User: The target is the archaeal small ribosomal subunit protein eS17: MPHTRERPLSGVSWMGCVKPSYIKNFAKKLLSTYEGEFTTDFEMNKEKVSAYTNVRNKAIRNRIAGYITRILEQRATLGAGVESNV

The starting binder is a nanobody: EVQLVESGGGLVQPGGSLRLSCAASGFTIDEYLHSWVRQAPGKGLEWIGRISLSGITAYNPSLKSLVTISRDNSKNTLYLQMNSLRAEDTATYYCARGPVLNLDNFDSNMEYWGQGTTVTVSS

This is the structural model for those sequences.
């Protein structure tokens, strides 16, 4: 019954202790949901994570914003240097 | 107090156009994501589209050619422009603040809903 792997602890173990893969997957979902709203500016991305999610823990917010920033920086690099892959 | 109040609904002839308004109070409209949603009589909710903080819009593909979402930040108001209306567009139209993405379950939820304004498309 409590064995259902129901959500209390699956990817969100405790409010302050969240698996890296869960944060990464949430960041990807957030980026796809709010396409075009995020930039390569980490400080701005932190504010937008707070505005677009129910995340209130600073450490978790910063981790989400960090992954989004890295993804966008990598896309900018790939777009500038590896456009042939399209 | 956060409030969203829709207006502009009513009776319209098939083929007609209508612009709905959603006046916001208690917050600044360009600081949040907003959506328009409708519900035909006896049907479930149907998402129409959204407008982001920076003004980027996204639409339900089946409605994209018929609707336009905009806002006027000086009036703190959202708009839904509808064209070429048909009987199947008869519904209650809602504006909502959101969605916000929930870390716990990756689902999106609206934070606040308006009361709705009814549009009837009939001869």
């Amino acid at each position: 019954m409590p064995h259902t792997r129901e959500r209390p602890l699956s990817g969100v173990s405790w409010m302050g202790c969240v698996k890296p893969s869960y944060i990464k997957n949430f960041a990807k979902k957030l980026l796809s949901t709010y396409e075009g709203e995020f930039t390569t500016d980490f400080e701005m991305n932190k504010e937008k994570v707070s505005a677009y999610t129910n995340v209130r823990n600073k450490a978790i917010r910063n981790r989400i914003a960090g992954y989004i920033t890295r993804i966008l920086e990598q896309r900018a690099t790939l777009g500038a240097g590896v456009e042939s892959n399209v | 107090e956060v409030q969203l109040v829709e207006s502009g609904g009513g009776l319209v002839q098939p083929g007609g156009s209508l612009r709905l308004s959603c006046a916001a109070s208690g917050f600044t409209i360009d600081e949040y994501l907003h959506s328009w949603v409708r519900q035909a009589p006896g049907k479930g909710l149907e998402w129409i589209g959204r407008i982001s903080l920076s003004g980027i819009t996204a639409y339900n593909p089946s409605l994209k050619s018929l609707v336009t979402i905009s806002r006027d930040n000086s009036k703190n108001t959202l708009y839904l422009q509808m064209n070429s209306l048909r009987a199947e567009d008869t519904a209650t139209y809602y504006c909502a603040r959101g969605p916000v993405l929930n870390l716990d379950n990756f689902d999106s939820n609206m934070e606040y809903w308006g009361q709705g304004t009814t549009v009837t498309v009939s001869s």

Where do they meet?

Advisor: The site spans target residues Tyr22 to Glu37 and a second stretch around Tyr52 to Val55, each part helix and part loop. The binder approaches mainly through its CDR2 and CDR3 loops. Numbering runs sequentially along each chain, without an antibody scheme. All structures and binding effects here are computed, not measured.

User: Binder Pro99, in CDR3, makes a backbone hydrogen bond to target Tyr34. Does P99V tighten or loosen the modelled complex?

Advisor: It loosens it greatly, and no reliable pose emerges. Proline's ring restricts the backbone, so it may hold the loop in shape.

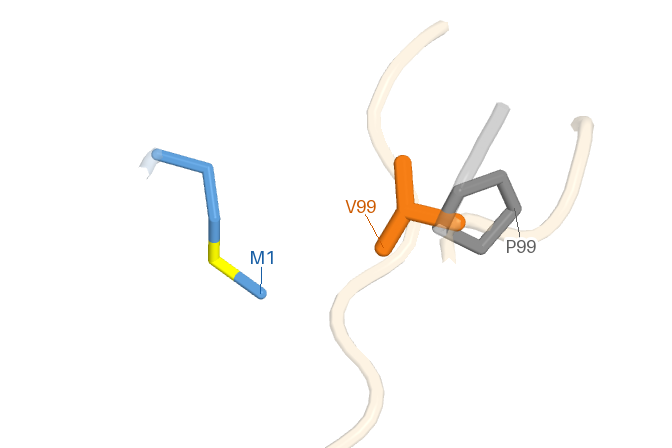
P99V near target Met1, with the old side chain gray, the new one orange and the target blue. Each close-up shows one of several predicted models, with close polar atoms joined by dashes; a bond that most other predictions lack is treated as absent in the text.

User: Next door, binder Val100 rests against target Tyr52 and Thr53. Would V100I make the binder better?

Advisor: Probably, yes: predicted binding improves, and this becomes the working design. Ile100 keeps both contacts and reaches target Asn54, so its extra carbon may fill spare room. Binder Glu111 also gains a salt bridge to target Arg56, while CDR2 loses some contacts.

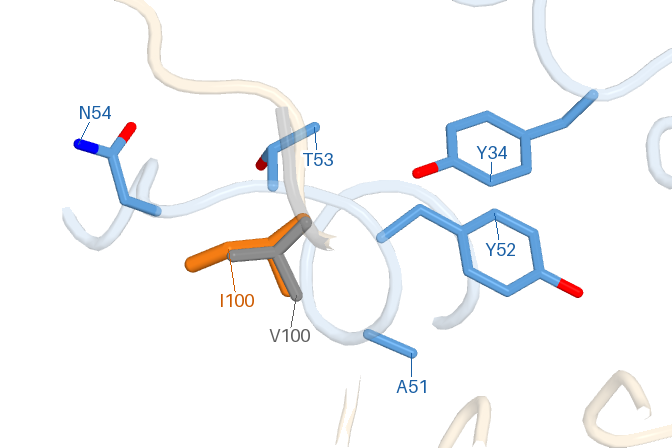
V100I among target Tyr34, Tyr52, Thr53 and Asn54.

User: Binder Ser52, in CDR2, grazes target Glu37 and Tyr52, while binder Asn102 packs against and hydrogen-bonds to target Asn54. Claim: S52T with N102D binds about as well as the working design. True or false?

Advisor: False; it is predicted to bind better, and both changes carry forward. Thr52 lies against target Tyr34, Glu35 and Glu37, hydrogen-bonding to the last, and Asp102 keeps the Asn54 contacts. Binder Arg50 gains a salt bridge to target Glu35 and a bond to the Ser32 backbone. Threonine's methyl may seat CDR2 more snugly, but neither change can be credited alone.

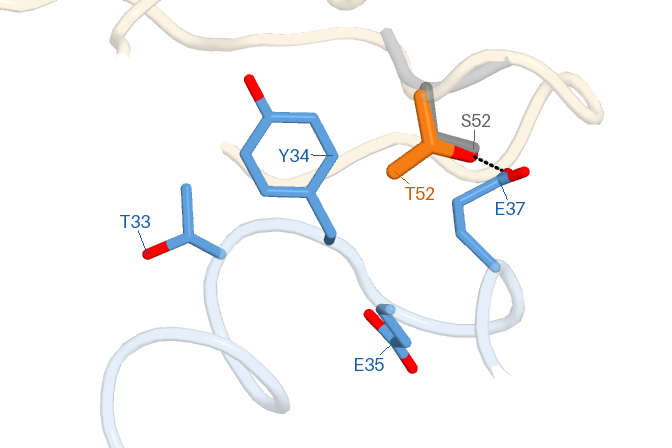
S52T beside target Thr33, Tyr34, Glu35 and Glu37.

User: Binder Ser108, late in CDR3, only brushes target Lys29. Does S108P tighten or loosen the complex?

Advisor: It loosens the modelled complex sharply. Pro108 makes no lasting contact, and binder Arg50 loses its new links. Proline may force a bend that disturbs the wider interface.

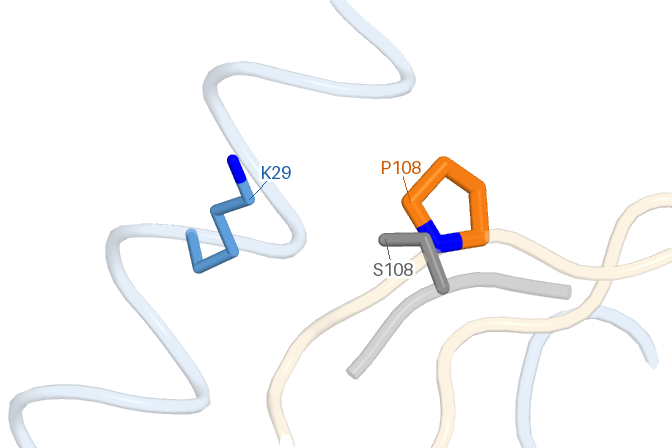
S108P near target Lys29.

User: Binder Leu103 packs against target Tyr22, Phe26 and Val55, its backbone bonding to Tyr22 and Asn54. Would L103I together with S108P help?

Advisor: Probably not; predicted binding is worse. Ile103 keeps those contacts and Pro108 again has no stable partner. The previous trial makes proline the likelier cause.

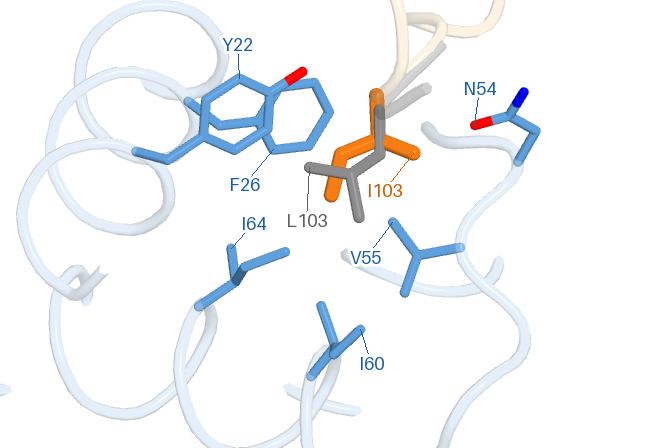
L103I among target Tyr22, Phe26, Asn54 and Val55.

User: Claim: L103I alone, on that same hydrophobic patch, leaves binding about equal. True or false?

Advisor: False; predicted binding improves, and Ile103 joins the working design. Its partners are unchanged, so they don't explain the gain. Branching closer to the backbone may steady the loop or fit the patch better.

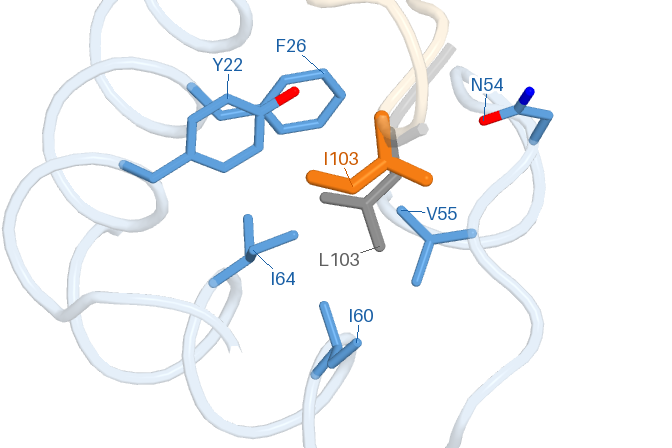
L103I with target Tyr22, Phe26, Val55, Ile60 and Ile64.

User: Binder Ala58, in CDR2, has no lasting target contact. Does A58K tighten or loosen things?

Advisor: Neither; modelled binding is about the same, so alanine stays. Lys58 hydrogen-bonds to target Ser32, but that bond may do little more than replace one to water.

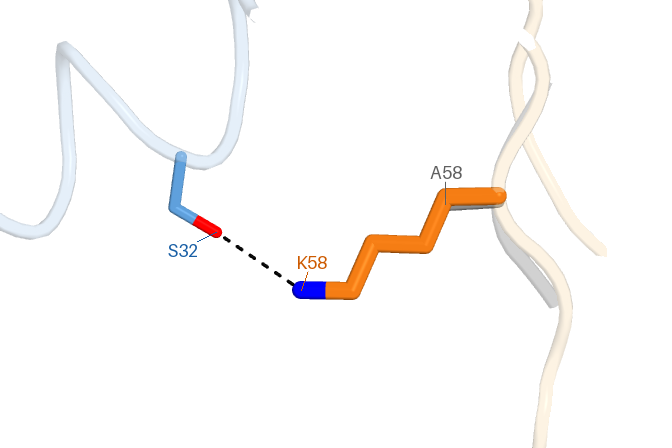
A58K beside target Ser32.

User: Binder Asp104, in CDR3, skims target Leu9, Val12, Tyr22 and Asn54. Would D104F plus A58K be an improvement?

Advisor: Probably not; predicted binding looks unchanged, and neither is kept. Lys58 again bonds to target Ser32, and Phe104 meets target Trp14 and Asn54. These contacts may be too peripheral to matter.

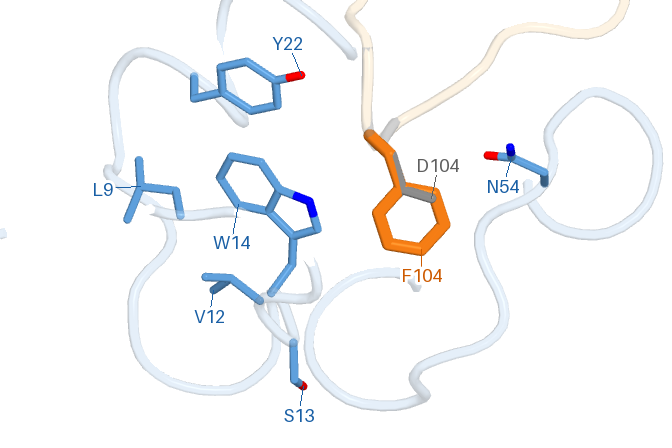
D104F near target Leu9, Val12, Trp14, Tyr22 and Asn54.

User: Claim: D104F alone, replacing that lightly engaged aspartate, matches the working design. True or false?

Advisor: True, they are expected to bind about equally, and Asp104 stays. Phe104 leans only on target Asn54, suggesting that the ring finds no pocket.

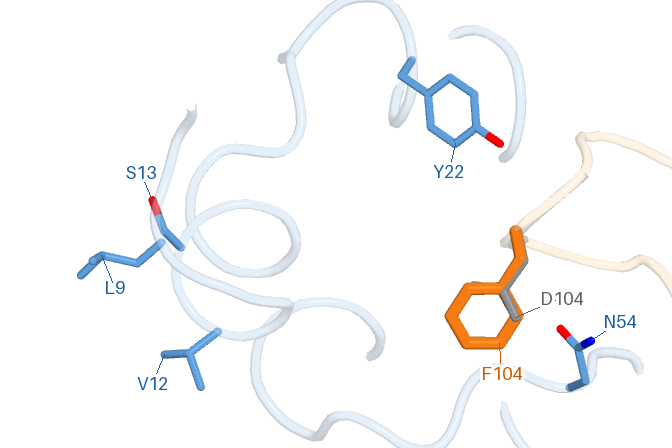
D104F with target Leu9, Val12, Ser13, Tyr22 and Asn54.

User: Binder Ile56, in CDR2, lies against target Glu35. Is the complex tighter or looser with I56N?

Advisor: Far looser in the model. Asn56 hydrogen-bonds to target Glu37, but the pose shifts and binder Arg50 loses its bonds to the target backbone at Ser32 and Thr33. Isoleucine's nonpolar bulk probably helps position CDR2.

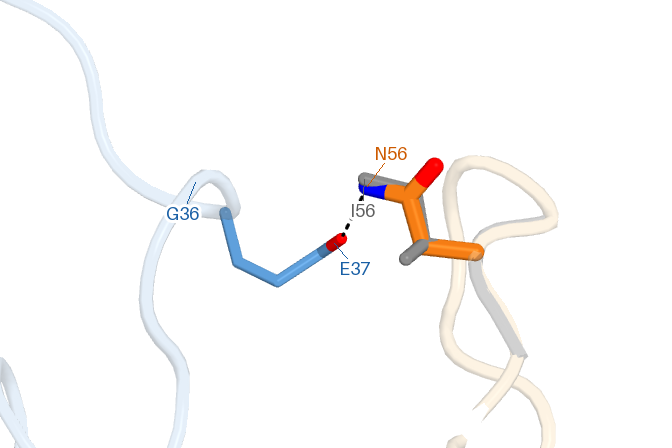
I56N beside target Gly36 and Glu37.

User: Binder Gly98, at the start of CDR3, has no stable contact with the target. Would G98V make a better binder?

Advisor: Probably not; the prediction is far worse. Val98 finds no partner either, and binder Arg50 and Thr52 lose hold of target Glu35. The loop may need glycine's small size or unusual backbone angles.

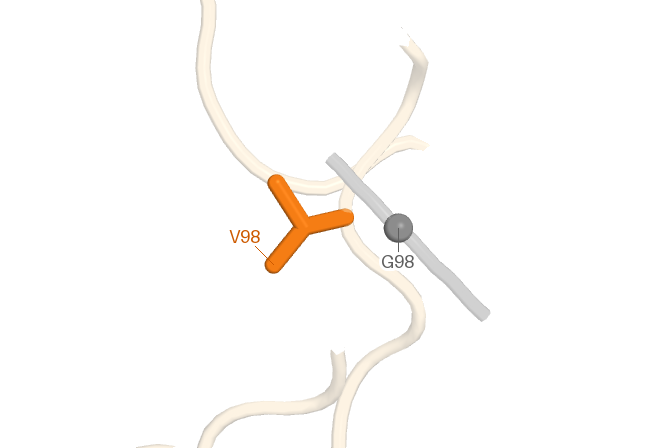
G98V, with no target residue close enough to draw.

User: Binder Pro99 now touches target Thr33 as well as bonding to Tyr34. Claim: P99D binds about equally. True or false?

Advisor: False; predicted binding is much worse, with no dependable pose. Aspartate removes the ring and adds a charge, either of which could unsettle the loop.

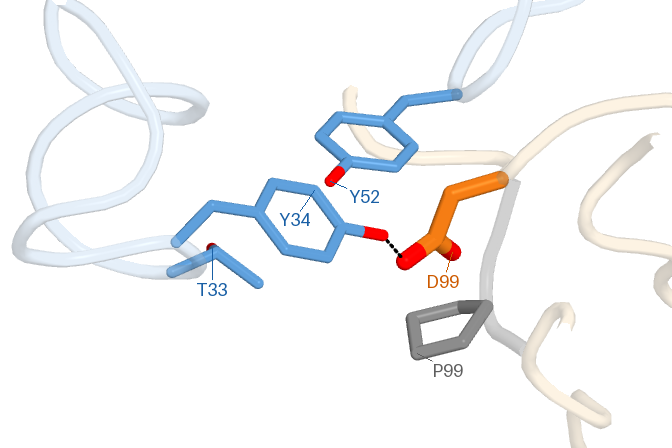
P99D near target Thr33, Tyr34 and Tyr52.

User: Binder Ile103 sits on target Tyr22, Phe26 and Val55. Does I103V tighten or loosen the complex?

Advisor: Neither, in the model, so isoleucine stays. Val103 keeps the same packing partners and backbone bonds. Valine and isoleucine both branch at the beta carbon, unlike leucine, so shape may matter more than size here.

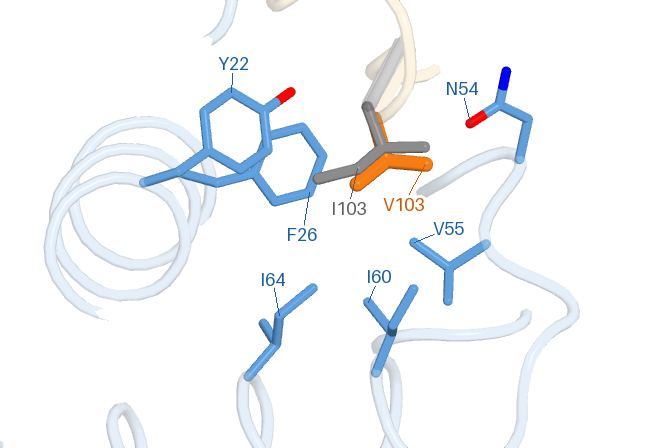
I103V among target Tyr22, Phe26, Asn54 and Val55.

User: Binder Ile56 contacts target Glu35, while binder Asp104 makes only glancing contacts. Would I56N with D104F help?

Advisor: Probably not; computed binding is far worse. Asn56 bonds to target Glu37, and Phe104 meets target Trp14 with a backbone bond to Tyr22. The pose shifts again and binder Arg50 loses its salt bridge. The single changes point to I56N as the cause.

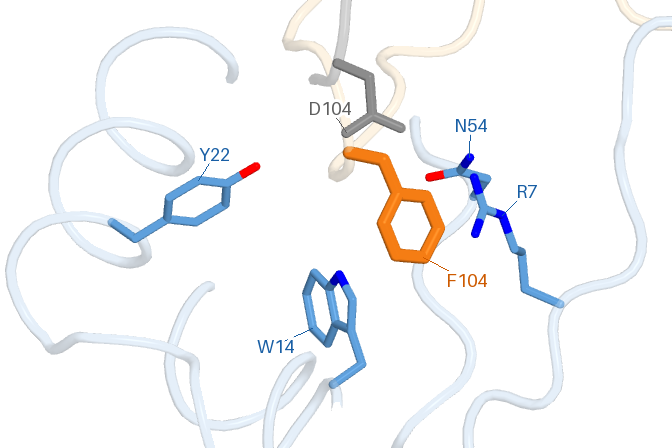
D104F near target Arg7, Trp14, Tyr22 and Asn54.

User: Claim: D104F with S108P, replacing two residues that hardly reach the target, leaves binding about equal. True or false?

Advisor: False; it is predicted to be much weaker. The Phe104 backbone bonds to target Tyr22, Pro108 has no lasting contact, and binder Arg50 loses target Ser32 and Glu35. This mirrors S108P alone, implicating the proline.

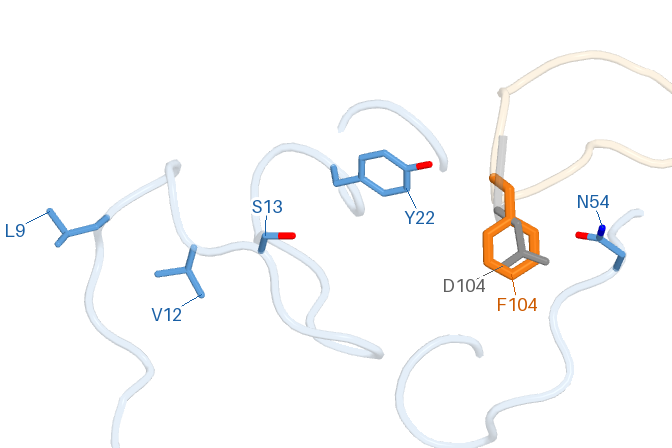
D104F beside target Leu9, Val12, Tyr22 and Asn54.

User: Binder Leu53, in CDR2, nestles against target Tyr34, Glu37 and Tyr52, with a backbone bond to Glu37. Does L53I tighten or loosen the complex?

Advisor: It loosens the modelled complex greatly. Ile53 retains only target Tyr52. Leucine branches farther from the backbone, which probably lets it span both tyrosines, so the swap that suits position 103 fits poorly here.

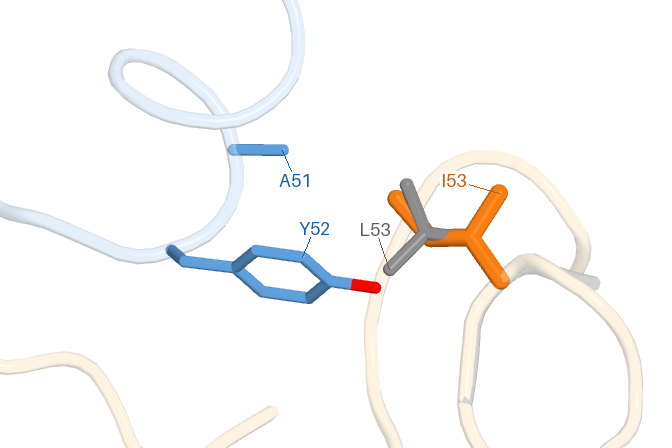
L53I beside target Ala51 and Tyr52.

User: Back at binder Pro99, against target Thr33 and Tyr34, would P99S be better?

Advisor: Probably not; predicted binding falls steeply. Ser99 makes no stable contact, and binder Ile103 and Phe106 lose their backbone bonds to target Tyr22. Nonpolar, charged and small polar replacements all fare badly, suggesting that the ring itself matters.

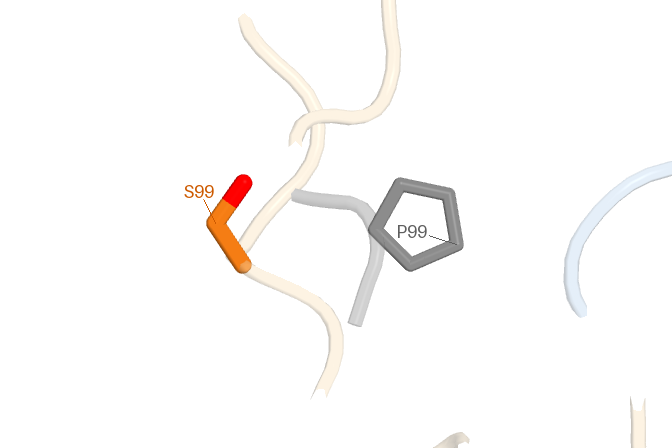
P99S, with no target residue near enough to show.

User: Binder Leu101 packs among target Phe26, Lys29, Leu30 and Thr33, pairing backbone to backbone with Tyr52 and Asn54. Claim: L101R binds about as well. True or false?

Advisor: False; it is expected to bind far worse, and no trustworthy pose emerges. A long, charged side chain probably cannot settle into this largely nonpolar pocket.

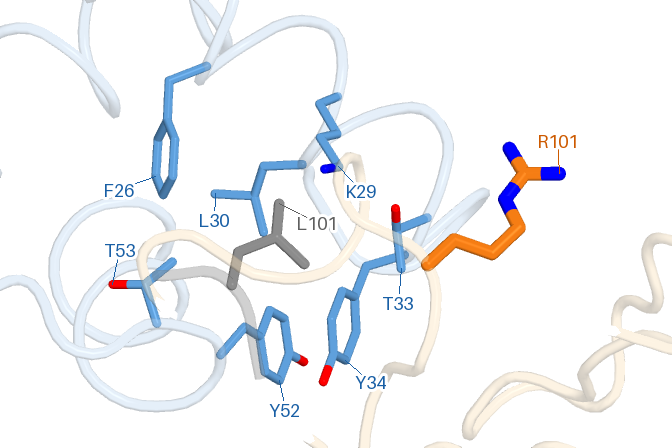
L101R overlaid on the earlier pose, among target Phe26, Lys29, Leu30 and Thr33.

User: Which design comes out best overall?

Advisor: The one carrying V100I, S52T, N102D and L103I: EVQLVESGGGLVQPGGSLRLSCAASGFTIDEYLHSWVRQAPGKGLEWIGRITLSGITAYNPSLKSLVTISRDNSKNTLYLQMNSLRAEDTATYYCARGPILDIDNFDSNMEYWGQGTTVTVSS

It is predicted to bind far better than the start, with a confidently modelled interface.

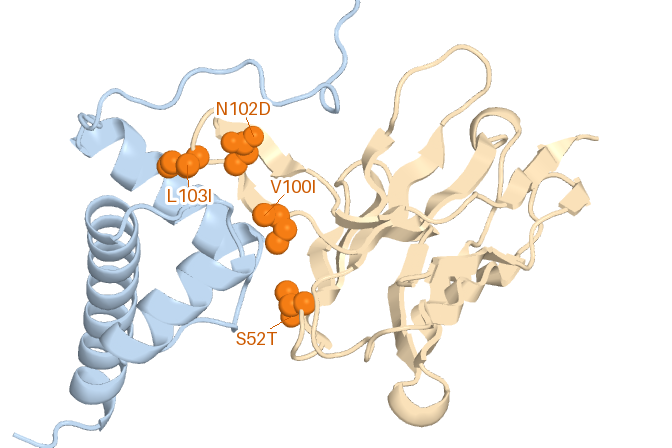
The final complex, with the target pale blue, the binder pale orange and the changed side chains as orange spheres.

User: What does this target want from a binder?

Advisor: The predictions favor a hydrophobic CDR3 secured by backbone hydrogen bonds. Binder Leu101 fills the pocket by target Phe26 and Leu30, and binder Ile100 covers target Tyr52 and Thr53. Isoleucine or valine at binder position 103, alongside Phe106, meets target Tyr22 and Phe26, while a polar residue at 102 bonds to target Asn54.

In CDR2, they favor Leu53 against target Tyr34 and Tyr52, Thr52 and Ile56 by target Glu35, and Arg50 pairing with that glutamate and the nearby backbone.

They also favor keeping binder Gly98 and Pro99, probably for loop shape, and avoiding proline at 108, arginine at 101, isoleucine at 53 and asparagine at 56. The extra contacts tried at 58 and 104 bring no predicted gain.